The target is dihydrofolate reductase from Actinomycetes, the enzyme that reduces dihydrofolate to tetrahydrofolate. The site is a broad surface of helices, loops and a few strand residues, where hydrophobic patches lie among polar and charged groups.

Target sequence: MRTLTYFVAVSIDGYACGPDNSHDFYEAPDPGGELGDNGQFHVDEYPELLPTVARAHLGLDVPNKHFDTMLQGRGSYQVALDEGVTSPYDHMRQIVFSHSLPTDVDPNVTVVATDPLETVRELKKEESPLGIVTVGGPAMAGYLLPEIDELVIKRYPVVAGHGRPLFEGAAFAPARFERLSSTTFRGGADYTLFRRRVPTAA

Starting minibinder, 72 residues: LLKQLAHALARTGFGDALELYKSIAKDFGITDDKEIDKLYKKALKEYTDILNKISKKAKNGEDDDDFFVFDN

All structures and effects described here come from prediction rather than measurement.

The binder's first helix lies against target Val53, Ser76 and Val79, its second against His57 and Leu58, and its third against Asn21, His23 and Gly75. Its terminal loop reaches target Arg74, His99 and Met140. Each mutant is compared with the baseline, the best design up to that point.

The mutant combining Gly15Asp and Asp71Leu ranks about the same as the starting design, which remains the baseline. In the binder's first loop, Asp15 gains a salt bridge to target Lys154 and hydrogen bonds to Tyr156 and Tyr191. In its terminal loop, Leu71 trades polar bonds with target Asn21 and Arg164 for packing against Met140 and Tyr143. Gains and losses may cancel.

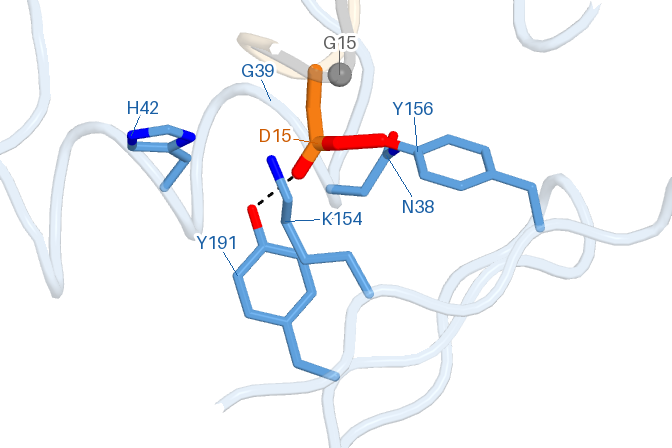
Gly15Asp near target Asn38, Lys154, Tyr156 and Tyr191, with the old side chain gray, the new one orange and target residues blue. The close-ups each come from a single predicted structure, whose polar contacts are dashed; the discussion ignores those that don't recur across predictions.

With Leu1Met and Phe67Glu, the design ranks far better, and both are carried forward. Binder Met1 rests against target Val53 and bonds through its backbone to Glu83, whereas leucine had no stable partner. Terminal-loop position 67 goes from grazing target Asp115 to having no persistent contact. A better anchored first helix or removal of an exposed aromatic ring could contribute, but their effects cannot be separated.

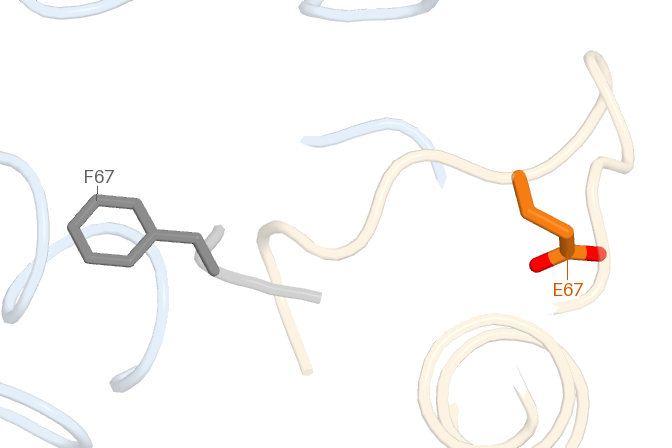
Phe67Glu, with the old binder laid onto the new pose and no target residue close enough to draw.

Asp27Tyr with Asp66Ile is predicted to bind more weakly. On the binder's second helix, Tyr27 only brushes target His57, to which aspartate made a hydrogen bond. Binder loop position 66 has no lasting contact with either side chain, so the pair appears to give up a polar bond while adding unused hydrophobic surface.

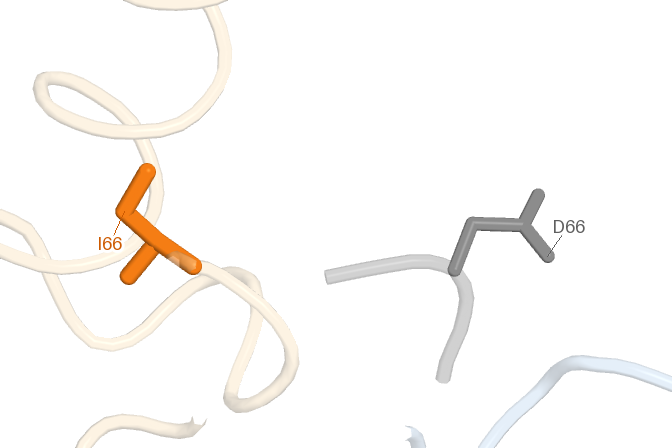
Asp66Ile, with the old binder superposed on the new pose and no target residue within drawing range.

Arg11Lys, in the first helix, ranks far worse. Arginine hydrogen-bonds to target Ser76 and lies against Val135, while the lysine mutant cannot be placed reliably. Since the charge is unchanged, the position probably depends on arginine's reach and its flat, hydrogen-bonding guanidinium group.

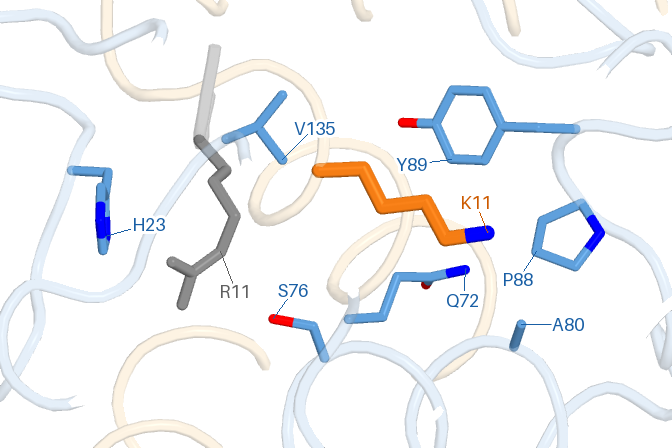
Arg11Lys laid onto the earlier pose, near target His23, Ser76, Tyr89 and Val135.

The third-helix replacement Tyr47Ser is predicted to bind more tightly and joins the baseline. Tyrosine touched target His23 and Val79; serine keeps only Val79, while binder Ile50 gains contact with target Asp82. A smaller side chain may let this helix settle more comfortably.

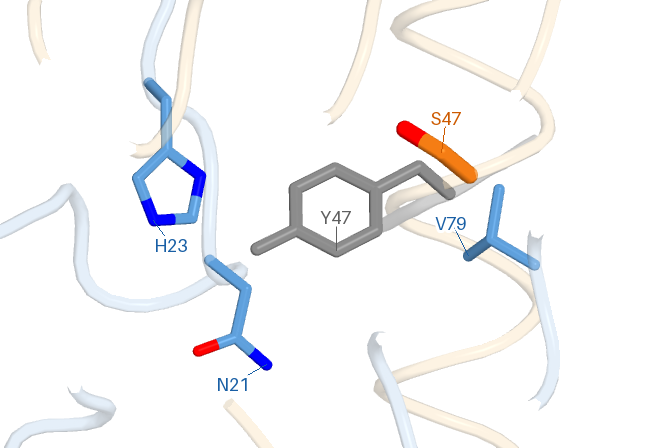
Tyr47Ser beside target Asn21, His23 and Val79.

Together, Leu20Lys and Phe70Tyr rank far worse, leaving the binding arrangement uncertain. In the baseline, second-helix Leu20 meets target Leu58, and binder Phe70 sits among target Pro116, Ala139, Met140 and Tyr143. Both replacements bring polar groups to largely nonpolar surroundings, and either could be responsible.

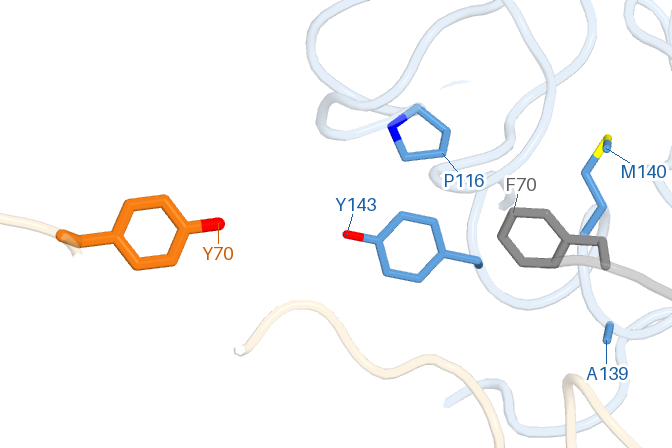
Phe70Tyr laid onto the earlier pose, among target Pro116, Ala139, Met140 and Tyr143.

Ser47Ala with Asp63Phe ranks better and becomes the baseline. Binder Ala47 retains the contact with target Val79, and alanine generally suits a helix better than serine. In the terminal loop, Phe63 lies against target Ser100, which aspartate scarcely reached. Binder Glu67 also gains a hydrogen bond to target Ser98 as binder Asp65 loses its own. Neither replacement can be credited alone.

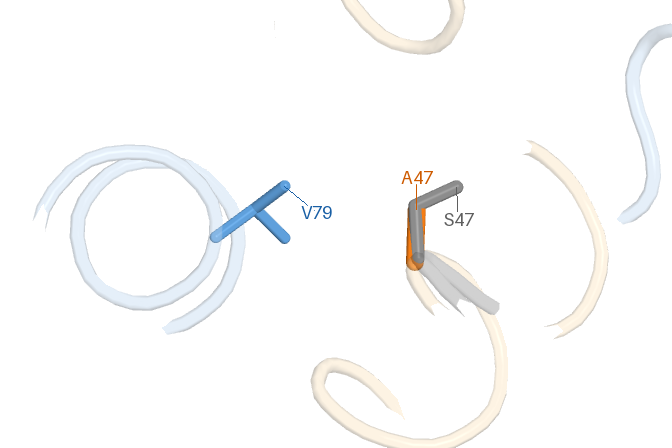
Ser47Ala beside target Val79.

The mutant carrying Ile24Asn and Asp71Leu is predicted to bind far more weakly, and has no dependable placement. Second-helix Ile24 had covered target Ala54 and His57, while binder Asp71 bonded to target Asn21 and Arg164. Asp71Leu was tolerated earlier, so suspicion falls on the polar replacement at position 24, although that comparison involves a different background.

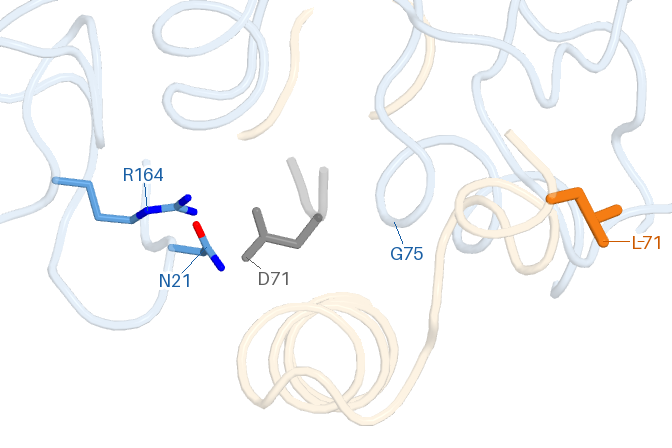
Asp71Leu laid onto the earlier pose, near target Asn21, Gly75 and Arg164.

Leu44Met, on the third helix, ranks worse. Leucine only skims target Asp24, whereas methionine presses against both His23 and Asp24. Meanwhile, binder Arg11 loses its contact with target His23 and its hydrogen bond to Ser76, suggesting that the longer side chain disturbs a more valuable interaction.

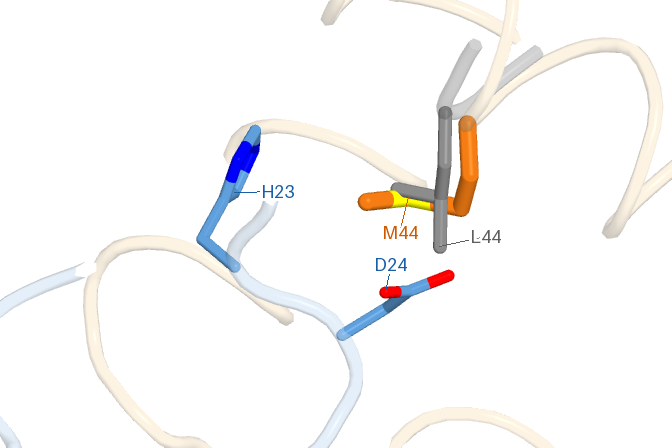
Leu44Met beside target His23 and Asp24.

For Ala17His, predicted binding is weaker. At the start of the binder's second helix, the alanine backbone hydrogen-bonds to target Glu27. Histidine leans against that glutamate instead, and the neighbouring backbone bond from binder Asp16 also disappears. The ring may block the carboxylate's approach to the helix end.

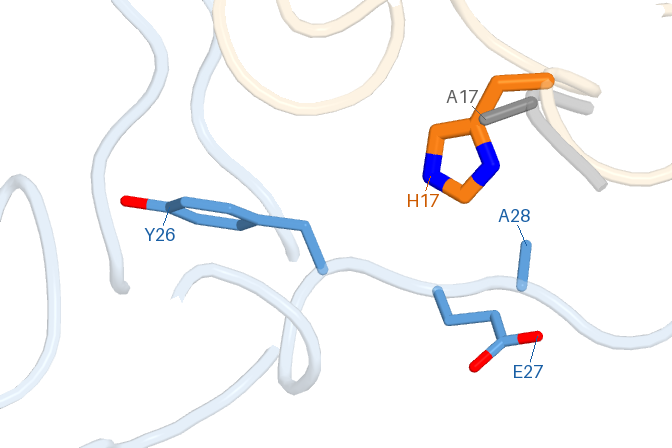
Ala17His near target Tyr26, Glu27 and Ala28.

The second-helix pair Leu20Trp and Ser23Thr ranks worse. Tryptophan keeps leucine's contact with target Leu58 and extends to Leu35, Gly39 and Val43, while binder position 23 switches from target His57 to Leu35. Binder Phe14 and Asp16 both lose touch with target Leu35, so the added bulk may displace existing packing.

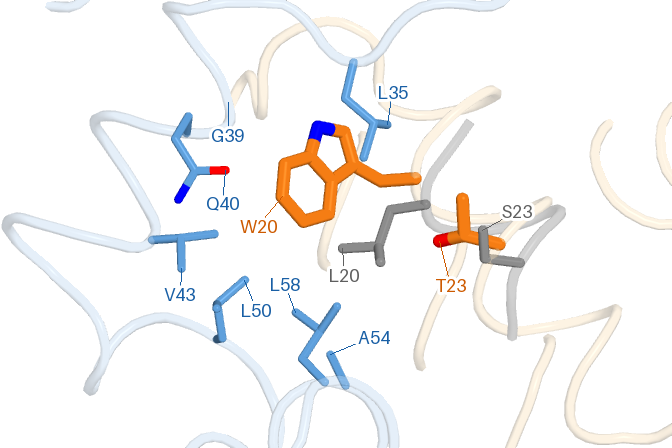
Leu20Trp and Ser23Thr with target Leu35, Gly39, Val43 and Leu58.

Leu51Phe, in the third helix, is expected to bind more weakly. The ring retains leucine's contacts with target Asn21 and Gly75 and adds Ser76. However, binder Phe70 loses its backbone hydrogen bonds to target Arg74 and Gly75, consistent with a bulkier residue crowding the terminal loop.

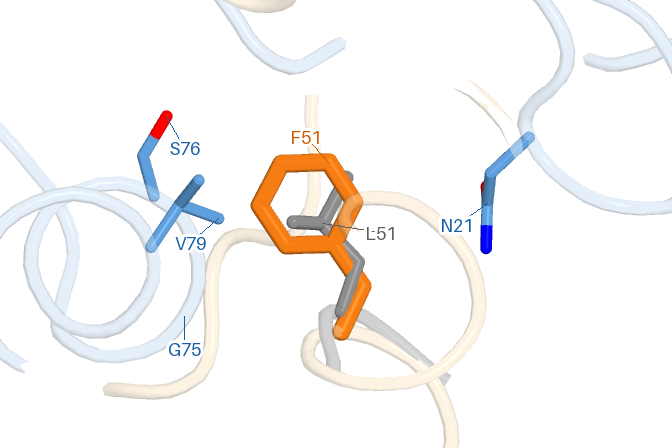
Leu51Phe near target Asn21, Gly75, Ser76 and Val79.

Combining Leu5Ala and Asp16Thr gives a mutant that ranks far worse, with no well-defined complex. First-helix Leu5 had touched target Val53. Binder loop residue Asp16, despite nearby negative charges, lay against target Leu35 and bonded to the Gly36 backbone. Reduced hydrophobic coverage, altered loop bonding or both could account for the decline.

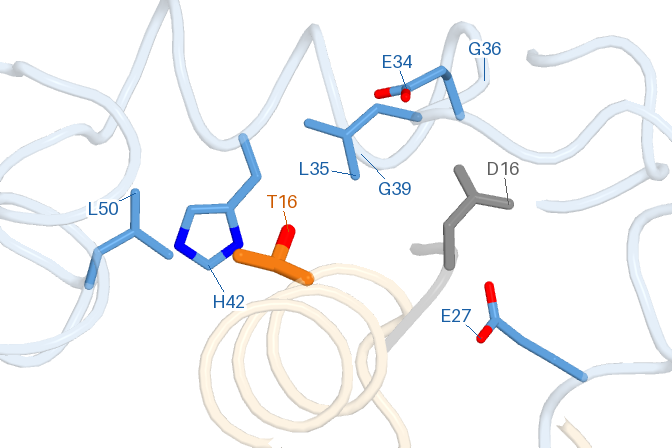
Asp16Thr laid onto the earlier pose, near target Glu27, Leu35, Gly36 and Gly39.

Arg11Lys with Ile54Tyr is predicted to bind far more weakly, and its position on the target is unresolved. Third-helix Ile54 normally fits against target Arg74, Gly75 and Gln78, while binder Arg11 bonds to target Ser76 and Gly136. The lysine replacement alone was very costly, so little can be inferred about tyrosine.

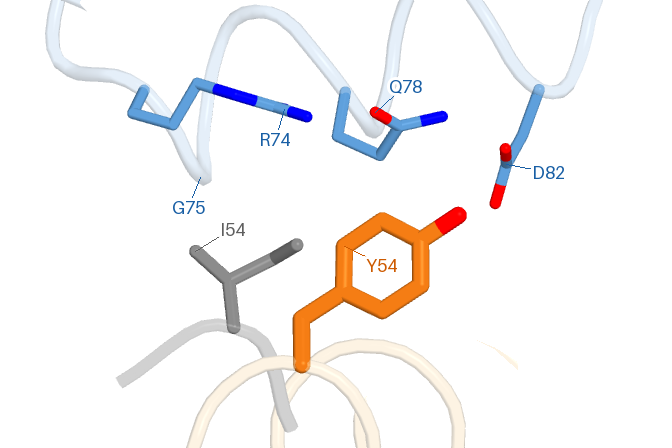
Ile54Tyr laid onto the earlier pose, near target Arg74, Gly75, Gln78 and Asp82.

Leu51Ile and Asn72Glu leave the ranking essentially unchanged and are not retained. Binder Ile51 keeps target Gly75 and exchanges Asn21 for Ser76 and Val79. At the binder's end, Glu72 loses asparagine's bond to target Asn21 but still engages His23, Ser76 and Gly137. These modest changes in shape seem to be accommodated together.

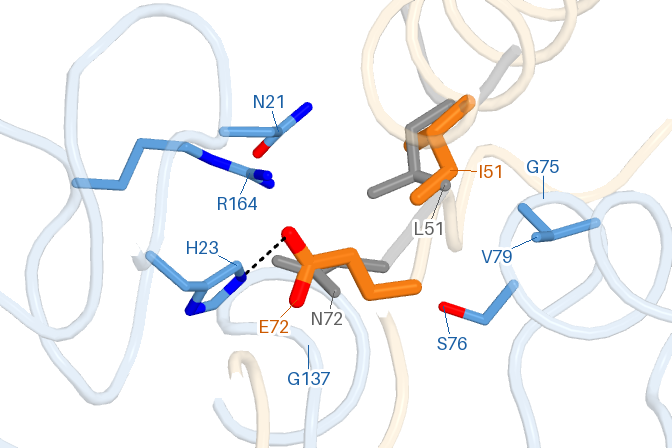
Asn72Glu and Leu51Ile with target Asn21, His23, Gly75, Ser76 and Gly137.

The Phe70Leu mutant ranks worse. Phenylalanine occupies the patch formed by target Phe97, Pro116, Ala139, Met140 and Tyr143, with backbone bonds to Arg74 and Gly75. Leucine maintains no stable contact, suggesting that hydrophobicity alone is insufficient and that the ring's size and shape hold the terminal loop in place.

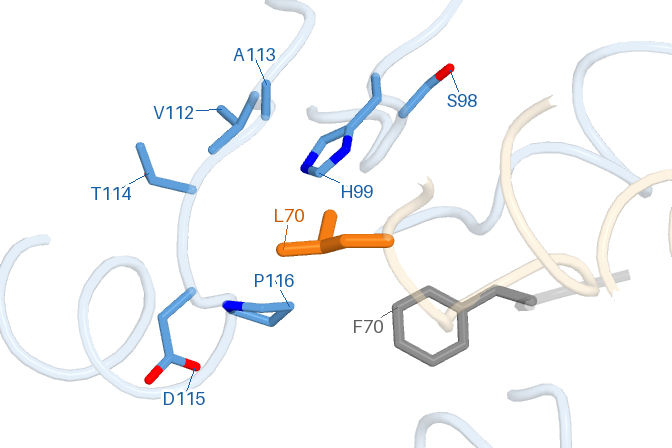
Phe70Leu, with the old binder laid onto the new pose, near target Ser98, His99, Ala113 and Pro116.

Ala10His, in the first helix, weakens predicted binding. Alanine hardly reaches target His23, whereas histidine bonds to its backbone and contacts both it and Asp24. Binder Arg11 loses its packing against target His23, and binder Asp16 its backbone bond to target Glu27. As with Leu44Met, new contacts here seem to come at the expense of established ones.

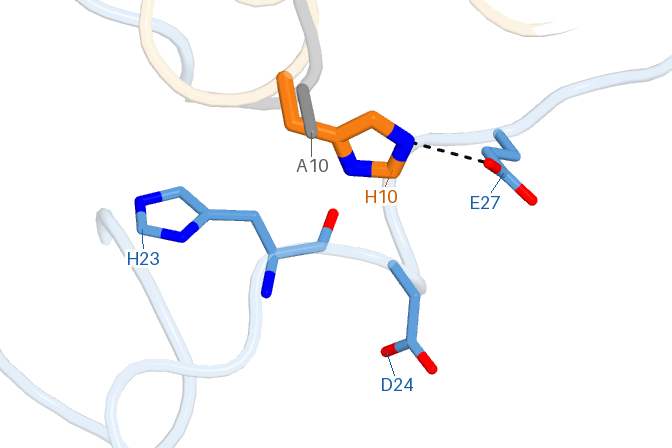
Ala10His beside target His23, Asp24 and Glu27.

With His7Ser and Ile24Met, the design ranks far worse and yields no trustworthy binding geometry. First-helix His7 had hydrogen-bonded to target Ser76 and touched Val79, while binder Ile24 rested on target Ala54 and His57. Serine may be too short, or methionine a poor substitute for branched isoleucine; neither is tested alone.

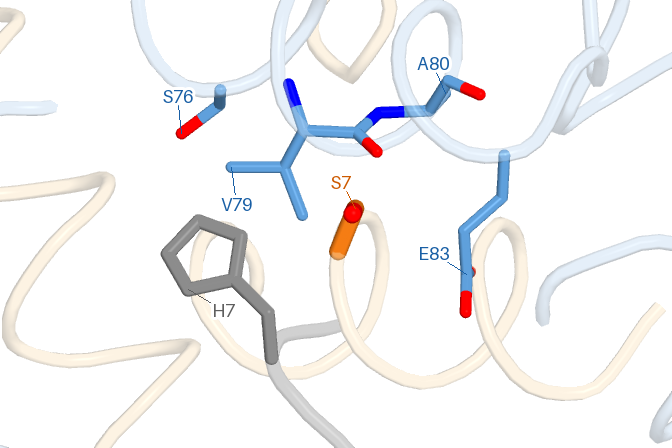
His7Ser laid onto the earlier pose, near target Ser76, Val79, Ala80 and Glu83.

The best design overall carries Leu1Met, Tyr47Ala, Asp63Phe and Phe67Glu. It ranks far better than the start, and its interface is predicted with confidence.

Final sequence: MLKQLAHALARTGFGDALELYKSIAKDFGITDDKEIDKLYKKALKEATDILNKISKKAKNGEFDDDEFVFDN

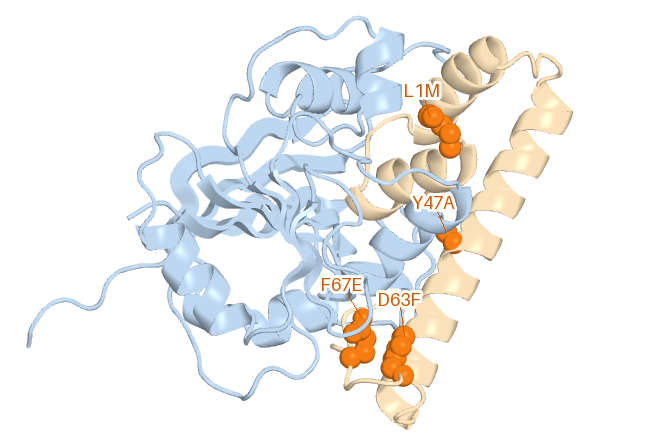
The final complex, with the target pale blue, the binder pale orange and side chains that differ from the start as orange spheres.

Against this target, the predictions most clearly favor arginine at binder position 11, reaching target Ser76 and Gly136, and phenylalanine at 70, covering the patch around target Met140. Binder Leu5, Leu20 and Ile24 supply aliphatic packing along target Val53 to Leu58, while binder His7 and Asp16 add hydrogen bonds, although the evidence for these comes from paired replacements. Binder Phe14 and Phe68 make extensive modelled contacts but remain untested. The preferred combinations also include Met1, a small residue at 47, Phe63 and Glu67, which in the final complex pairs with target Arg74.

The predictions disfavor lysine at binder position 11, leucine at 70 and, less certainly, polar groups at 20 and 24. They also favor keeping alanine at 10 and 17, leucine at 44 and an aliphatic residue at 51, where longer or bulkier side chains gain local contacts while the surrounding interface loses hydrogen bonds.